Interviewer: The target is a Rieske domain-containing protein from Chryseobacterium.

Target sequence: MASWEEIKEGEAKVIKHEGESFAVYKEKEGKIHVLKSTCPHVHCEVRWNSAELSWDCPCHGSRFNVNGKMLTGPTVKDLQRIDIEEGE

Starting nanobody: QVQLAESGGGLVQPGGSLRLSCSASGGAFLFLSRGWYRQAPGKQRELVASIILYDGGRTNYADSVKGRFTISRDNVEKRVYLEMNNLKPEDTAVYYCNAEGIFGEYWGQGTQVTVSS

Backbone model:
């Protein structure tokens, strides 16, 4: 049986699937945001910043909000938002 | 919790067709992919078909079923299907629905498909 843990409200996690990485954030209200976690600038993996509620690229300082919108460059592209199959 | 349920299995003659269905229910889930596996007696479980639920819905098929089987999904009903055409005796197996979620993997209990004269 595969083992996994549910992400808690207010928490974020990077997960991998089929060679892709995903930045997952669960809001306090339970809504889940899934983004591709690779920064468009130099393809570094973003890291969660719990103080700012942002995904931060450690390579050149790009920052993105939970919806993947760029907050701070040097990238000029957002992180791709992923619509996955959800149950109620 | 989340449960997958297969339907549509049965006995069919060689050359026949079946359509398997898999539903997901029983709670909140976040799936990245859905798939079908099969296991014949004395053999290892093998991937039959899969579909990625992001990036436009990429599909994969085992070589032994390409051109005969088709995986598809209904996102409104949260169902995935396996349409099986030109069935052969070697397709006889228990067919399992699978889903890979953000936090883990889910399996159905399986449905028997028997292809025999």

All structures and binding effects discussed here are computed predictions, not measurements.

What does L32T/G104L do, numbering each chain sequentially?

Designer: It is predicted to impair binding. CDR1 loses a leucine and CDR3 a flexible glycine, but neither this design nor the start has a reliable pose to explain the result. The start remains the reference, the best design so far.

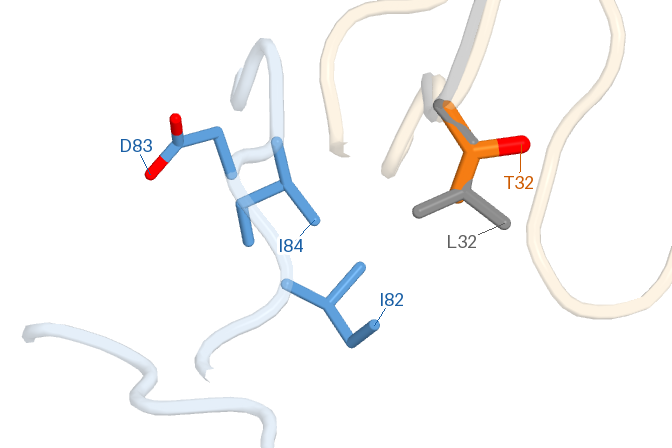
L32T near target Ile82, Asp83 and Ile84, with the old binder overlaid on the new pose (old side chain gray, new orange, target blue). Throughout, dashed lines are the polar contacts of just the one model drawn; only those that persist from model to model count as bonds in the text.

Interviewer: And L32T/I102E?

Designer: Predicted affinity falls. Two hydrophobic side chains become polar or charged, again without a dependable pose to interpret.

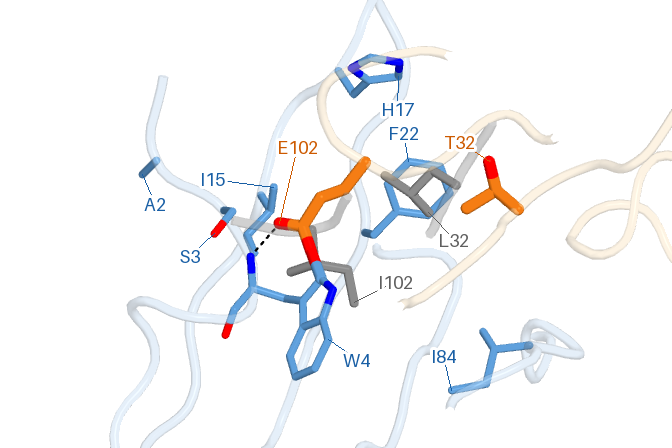
L32T/I102E with target Trp4, Ile15, His17, Phe22 and Ile84.

Interviewer: What about F29Y/I102M?

Designer: The pair is predicted to be tolerated, without a gain, so the reference stays. A pose does emerge: binder Tyr29 lies along target Glu85 to Gly87, hydrogen bonding to Glu85 and the Gly87 backbone. Binder Met102 meets target Ile15, Val24 and Val34.

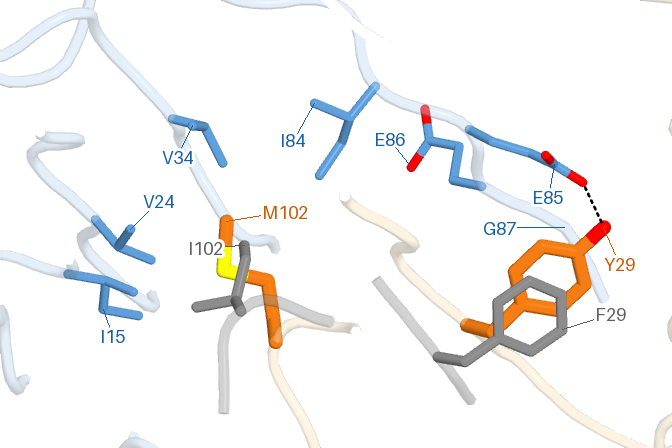
F29Y/I102M with target Ile15, Val24, Val34 and Glu85 to Gly87.

Interviewer: How does G27A fare?

Designer: It is neutral in the calculation and is not kept. CDR1 gains a methyl group, and the binder's placement remains uncertain.

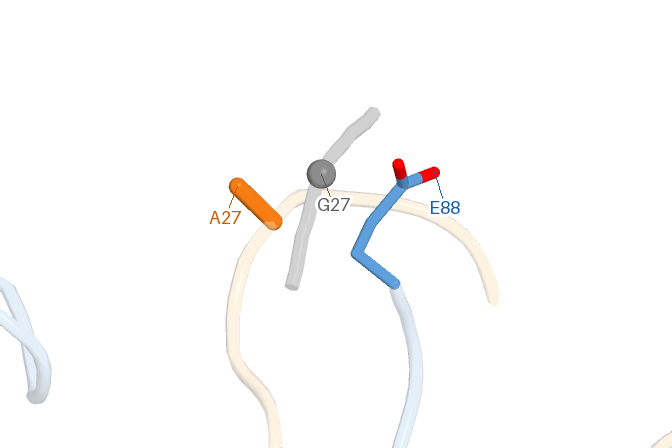
G27A with target Glu88.

Interviewer: And L30N/L53V?

Designer: Predicted affinity rises sharply, and this becomes the reference. The binder now has a defined pose, with its CDR1 Asn30 against target Ile32 and Ile84, and its CDR2 Val53 against target Ile84 and Glu85. Smaller side chains may let both loops settle around Ile84, though neither substitution can be credited alone.

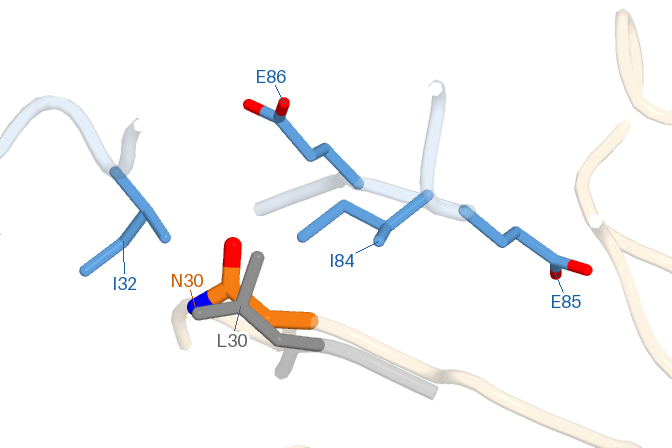
L30N with target Ile32 and Ile84 to Glu86.

Interviewer: What does Y54Q/G101T do?

Designer: It is predicted to be very damaging. In the reference, binder Tyr54 hydrogen bonds to target His17 and rests against His17, Phe22 and Ile82, while binder Gly101 grazes target Trp4. The variant cannot be placed reliably, which could reflect the missing ring, a more constrained CDR3, or both.

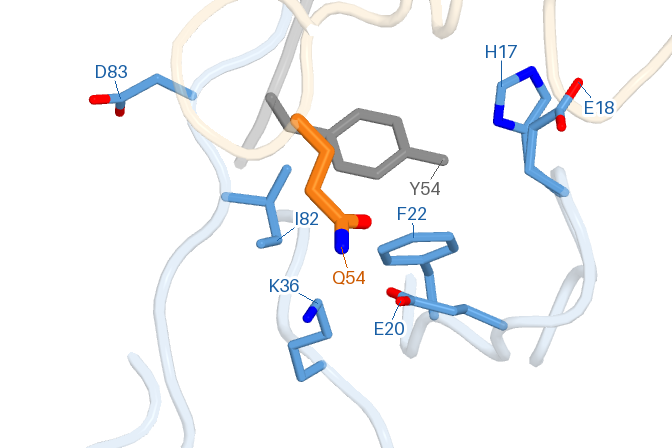
Y54Q overlaid on the earlier pose, with target His17, Phe22 and Ile82.

Interviewer: And Y54H?

Designer: The calculation disfavors it. Binder His54 still reaches target Ile82 but loses Phe22 and His17, including the hydrogen bond. Elsewhere, binder Val53 leaves target Glu85 and binder Ile102 gains target Ile84. The smaller ring seems unable to span the site that tyrosine fills.

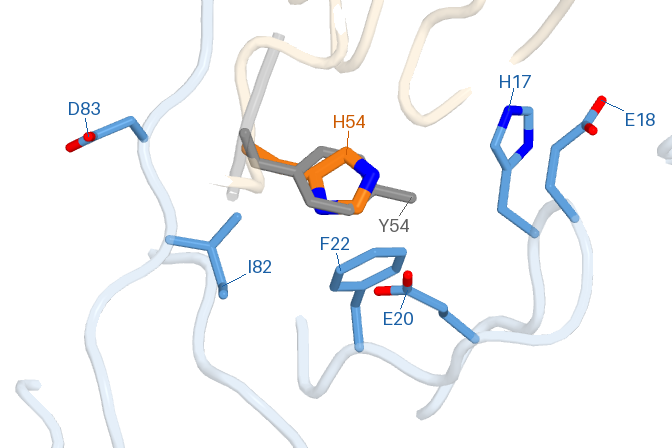
Y54H with target His17, Phe22 and Ile82.

Interviewer: What about F29A/E100N?

Designer: Predicted affinity falls steeply, and no dependable pose remains. In the reference, binder Phe29 lies along target Glu85 to Gly87, with a backbone hydrogen bond to Gly87. Binder Glu100 hydrogen bonds to target His17, although it sits near the like charge of Glu18. Any relief from removing that charge appears to be outweighed.

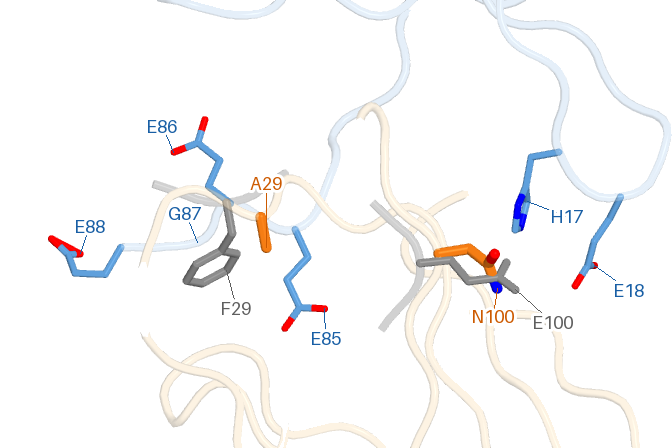
F29A/E100N with target His17, Glu18 and Glu85 to Glu88.

Interviewer: And F29L by itself?

Designer: It is strongly disfavored by the calculation, and the pose becomes uncertain. Leucine is still hydrophobic, so the target's Glu85 to Gly87 stretch probably needs a flat ring against it. That fits the similar contacts made earlier by binder Tyr29.

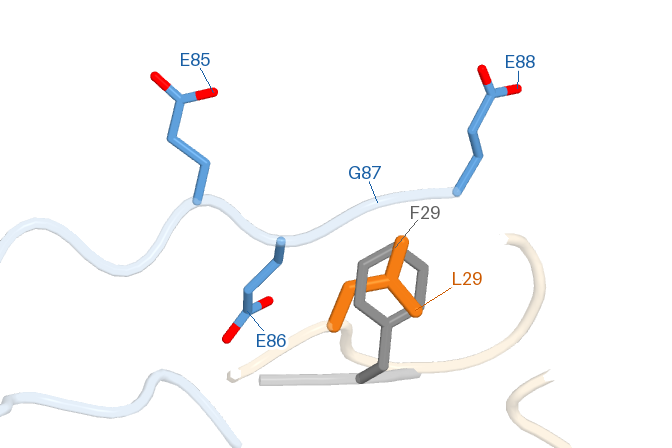
F29L with target Glu85 to Glu88.

Interviewer: How does F31R/I52S fare?

Designer: It is predicted to impair binding severely. Binder Phe31 normally rests on target Glu85, their backbones hydrogen bonded, while binder Ile52 only brushes target His17 and Glu18. Arginine might seem suited to this acidic stretch, but there is no trustworthy pose, and the two effects cannot be separated.

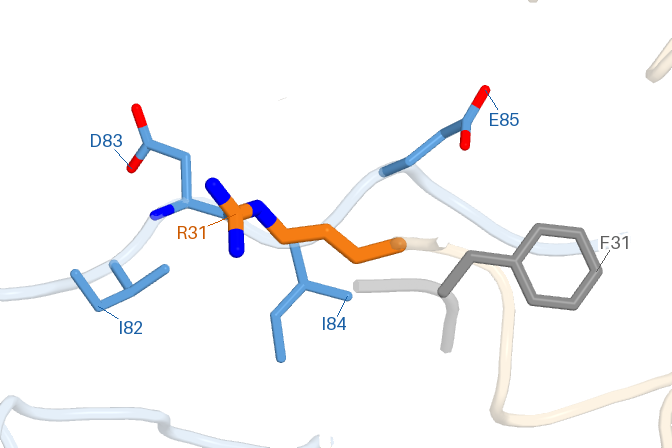
F31R with target Ile82 to Glu85.

Interviewer: And F31Y/E100I?

Designer: This is predicted to be highly damaging. The binder ring beside target Glu85 gains a hydroxyl, and isoleucine cannot reproduce the hydrogen bond from binder Glu100 to target His17. With the placement unresolved, either could be responsible.

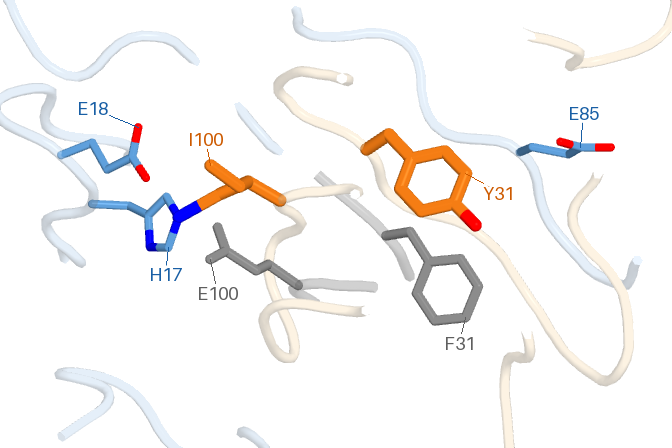
F31Y/E100I with target His17, Glu18 and Glu85.

Interviewer: What about A28E/I102L?

Designer: The pair is predicted to be advantageous and joins the reference. Where binder Ile102 touches target Ile15 and Val24, Leu102 reaches Val24, Ile32, Val34 and Ile84, although binder Asn30 loses target Ile32. Binder Glu28 lies against target Glu88, which alanine only grazes, bringing like charges together. Leucine's fit in the hydrophobic patch is a plausible cause, but it is not isolated.

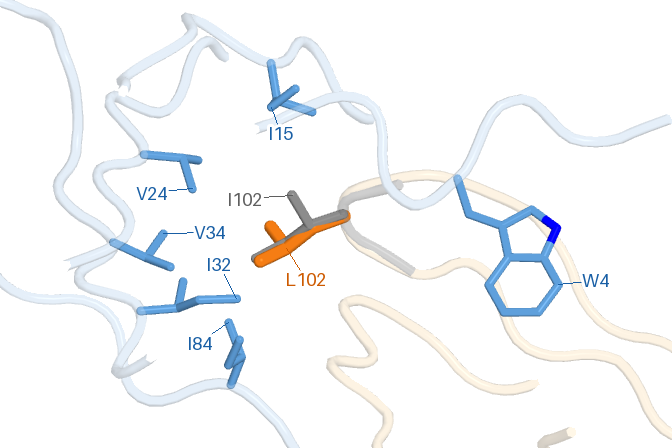
I102L with target Ile15, Val24, Ile32, Val34 and Ile84.

Interviewer: And L102D?

Designer: Predicted affinity falls sharply, with no reliable pose. Aspartate would put a charge among target Val24, Ile32, Val34 and Ile84, where shedding its water is probably too costly.

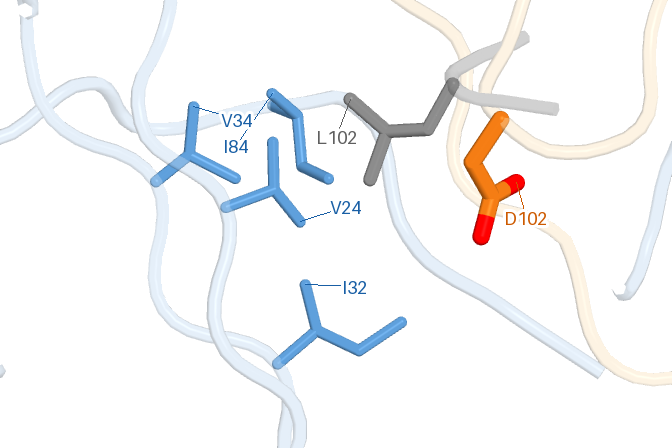
L102D overlaid on the earlier pose, with target Val24, Ile32, Val34 and Ile84.

Interviewer: What does F31I do?

Designer: It is predicted to impair binding. Binder Ile31 keeps both the packing and the backbone hydrogen bond with target Glu85, and binder Asp55 even gains a hydrogen bond to target Gln80. The contacts do not explain the decline.

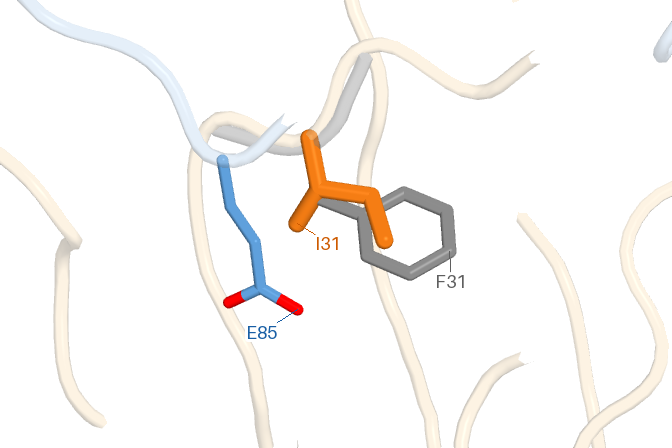
F31I with target Glu85.

Interviewer: And E28D/G104P?

Designer: That design is disfavored by the calculation. The shorter binder Asp28 only skims target Gly87 and Glu88, and binder Pro104 loses glycine's faint contact with target Ser3 and Trp4. Binder Glu100 also stops packing against target His17. Proline may distort CDR3, though either substitution could contribute.

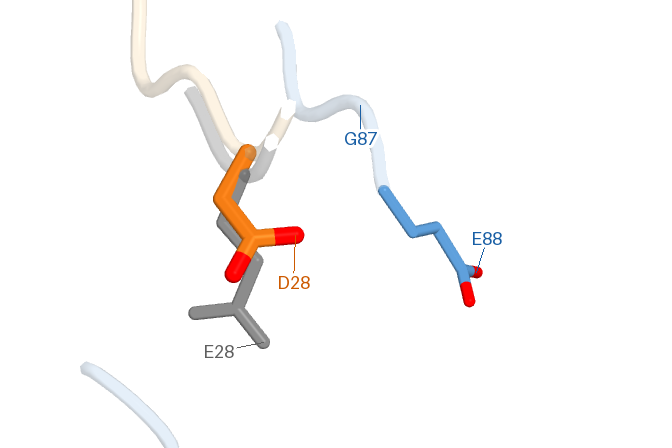
E28D with target Gly87 and Glu88.

Interviewer: How does F103W fare?

Designer: It is predicted to improve binding and is carried into the reference. In CDR3, Trp103 keeps phenylalanine's contacts with target Trp4, Ile7 and Val24, while exchanging Glu5 and Ile32 for Glu6. The broader ring may cover this partly hydrophobic surface better.

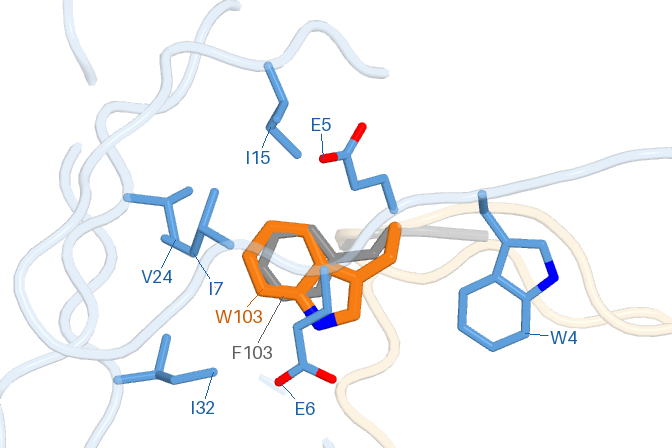
F103W with target Trp4 to Ile7, Val24 and Ile32.

Interviewer: And I52V?

Designer: It is predicted to be tolerated, leaving the reference unchanged. Like isoleucine, binder Val52 hardly reaches target His17 and Glu18. A salt bridge appears between binder Arg58 and target Glu18, without evident benefit.

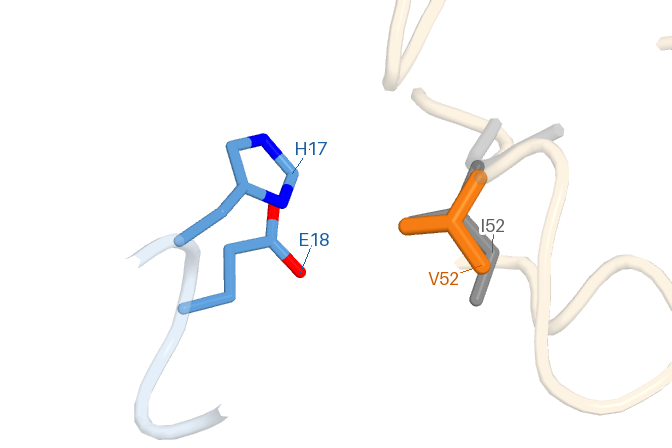
I52V with target His17 and Glu18.

Interviewer: What about I52V/G104S?

Designer: Predicted affinity stays about level, so neither is kept. Binder Val52 remains peripheral and the same salt bridge appears. Binder Ser104 lacks glycine's light touch on target Trp4, and binder Tyr106 loses that residue too. These changes may be minor or may cancel.

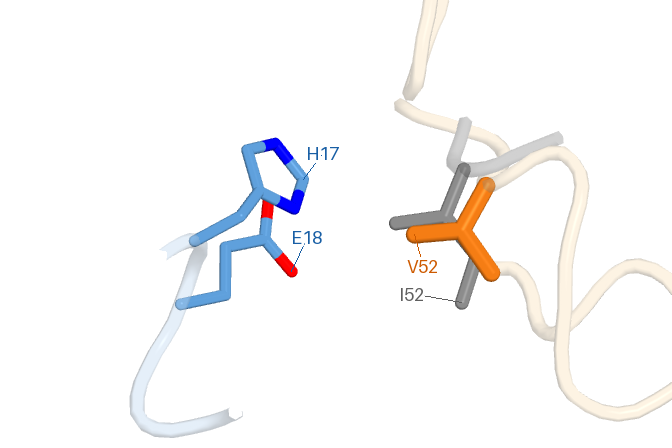
I52V in the paired design, with target His17 and Glu18.

Interviewer: Which design comes out best overall?

Designer: The one carrying A28E/L30N/L53V/I102L/F103W. Its predicted binding is far better than the start's, and its modelled interface is moderately confident.

Final sequence: QVQLAESGGGLVQPGGSLRLSCSASGGEFNFLSRGWYRQAPGKQRELVASIIVYDGGRTNYADSVKGRFTISRDNVEKRVYLEMNNLKPEDTAVYYCNAEGLWGEYWGQGTQVTVSS

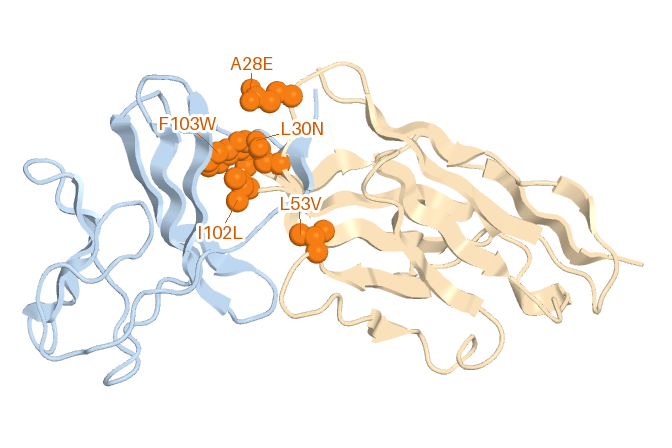
The final complex, with the target pale blue, the binder pale orange and side chains differing from the start as orange spheres.

Interviewer: What does this target want from a binder?

Designer: The predictions favor a hydrophobic CDR3, with leucine at 102 against target Val24, Ile32, Val34 and Ile84, and tryptophan at 103 beside target Trp4 and Ile7. In CDR1, they favor an aromatic ring at 29 and phenylalanine at 31, with backbone hydrogen bonds to target Gly87 and Glu85. Compact binder Asn30 and Val53, favored as a pair, flank target Ile84.

Binder Tyr54 supplies both a ring and a hydrogen bond at target His17, which also hydrogen bonds to binder Ser33 and Glu100. The model adds salt bridges from binder Arg34 and Arg73 to target Glu85, and from binder Asp55 to target Lys36, though no substitution tests them.

The predictions argue against an acidic residue at binder position 102, aliphatic replacements at 29 or 31, and smaller side chains at 54.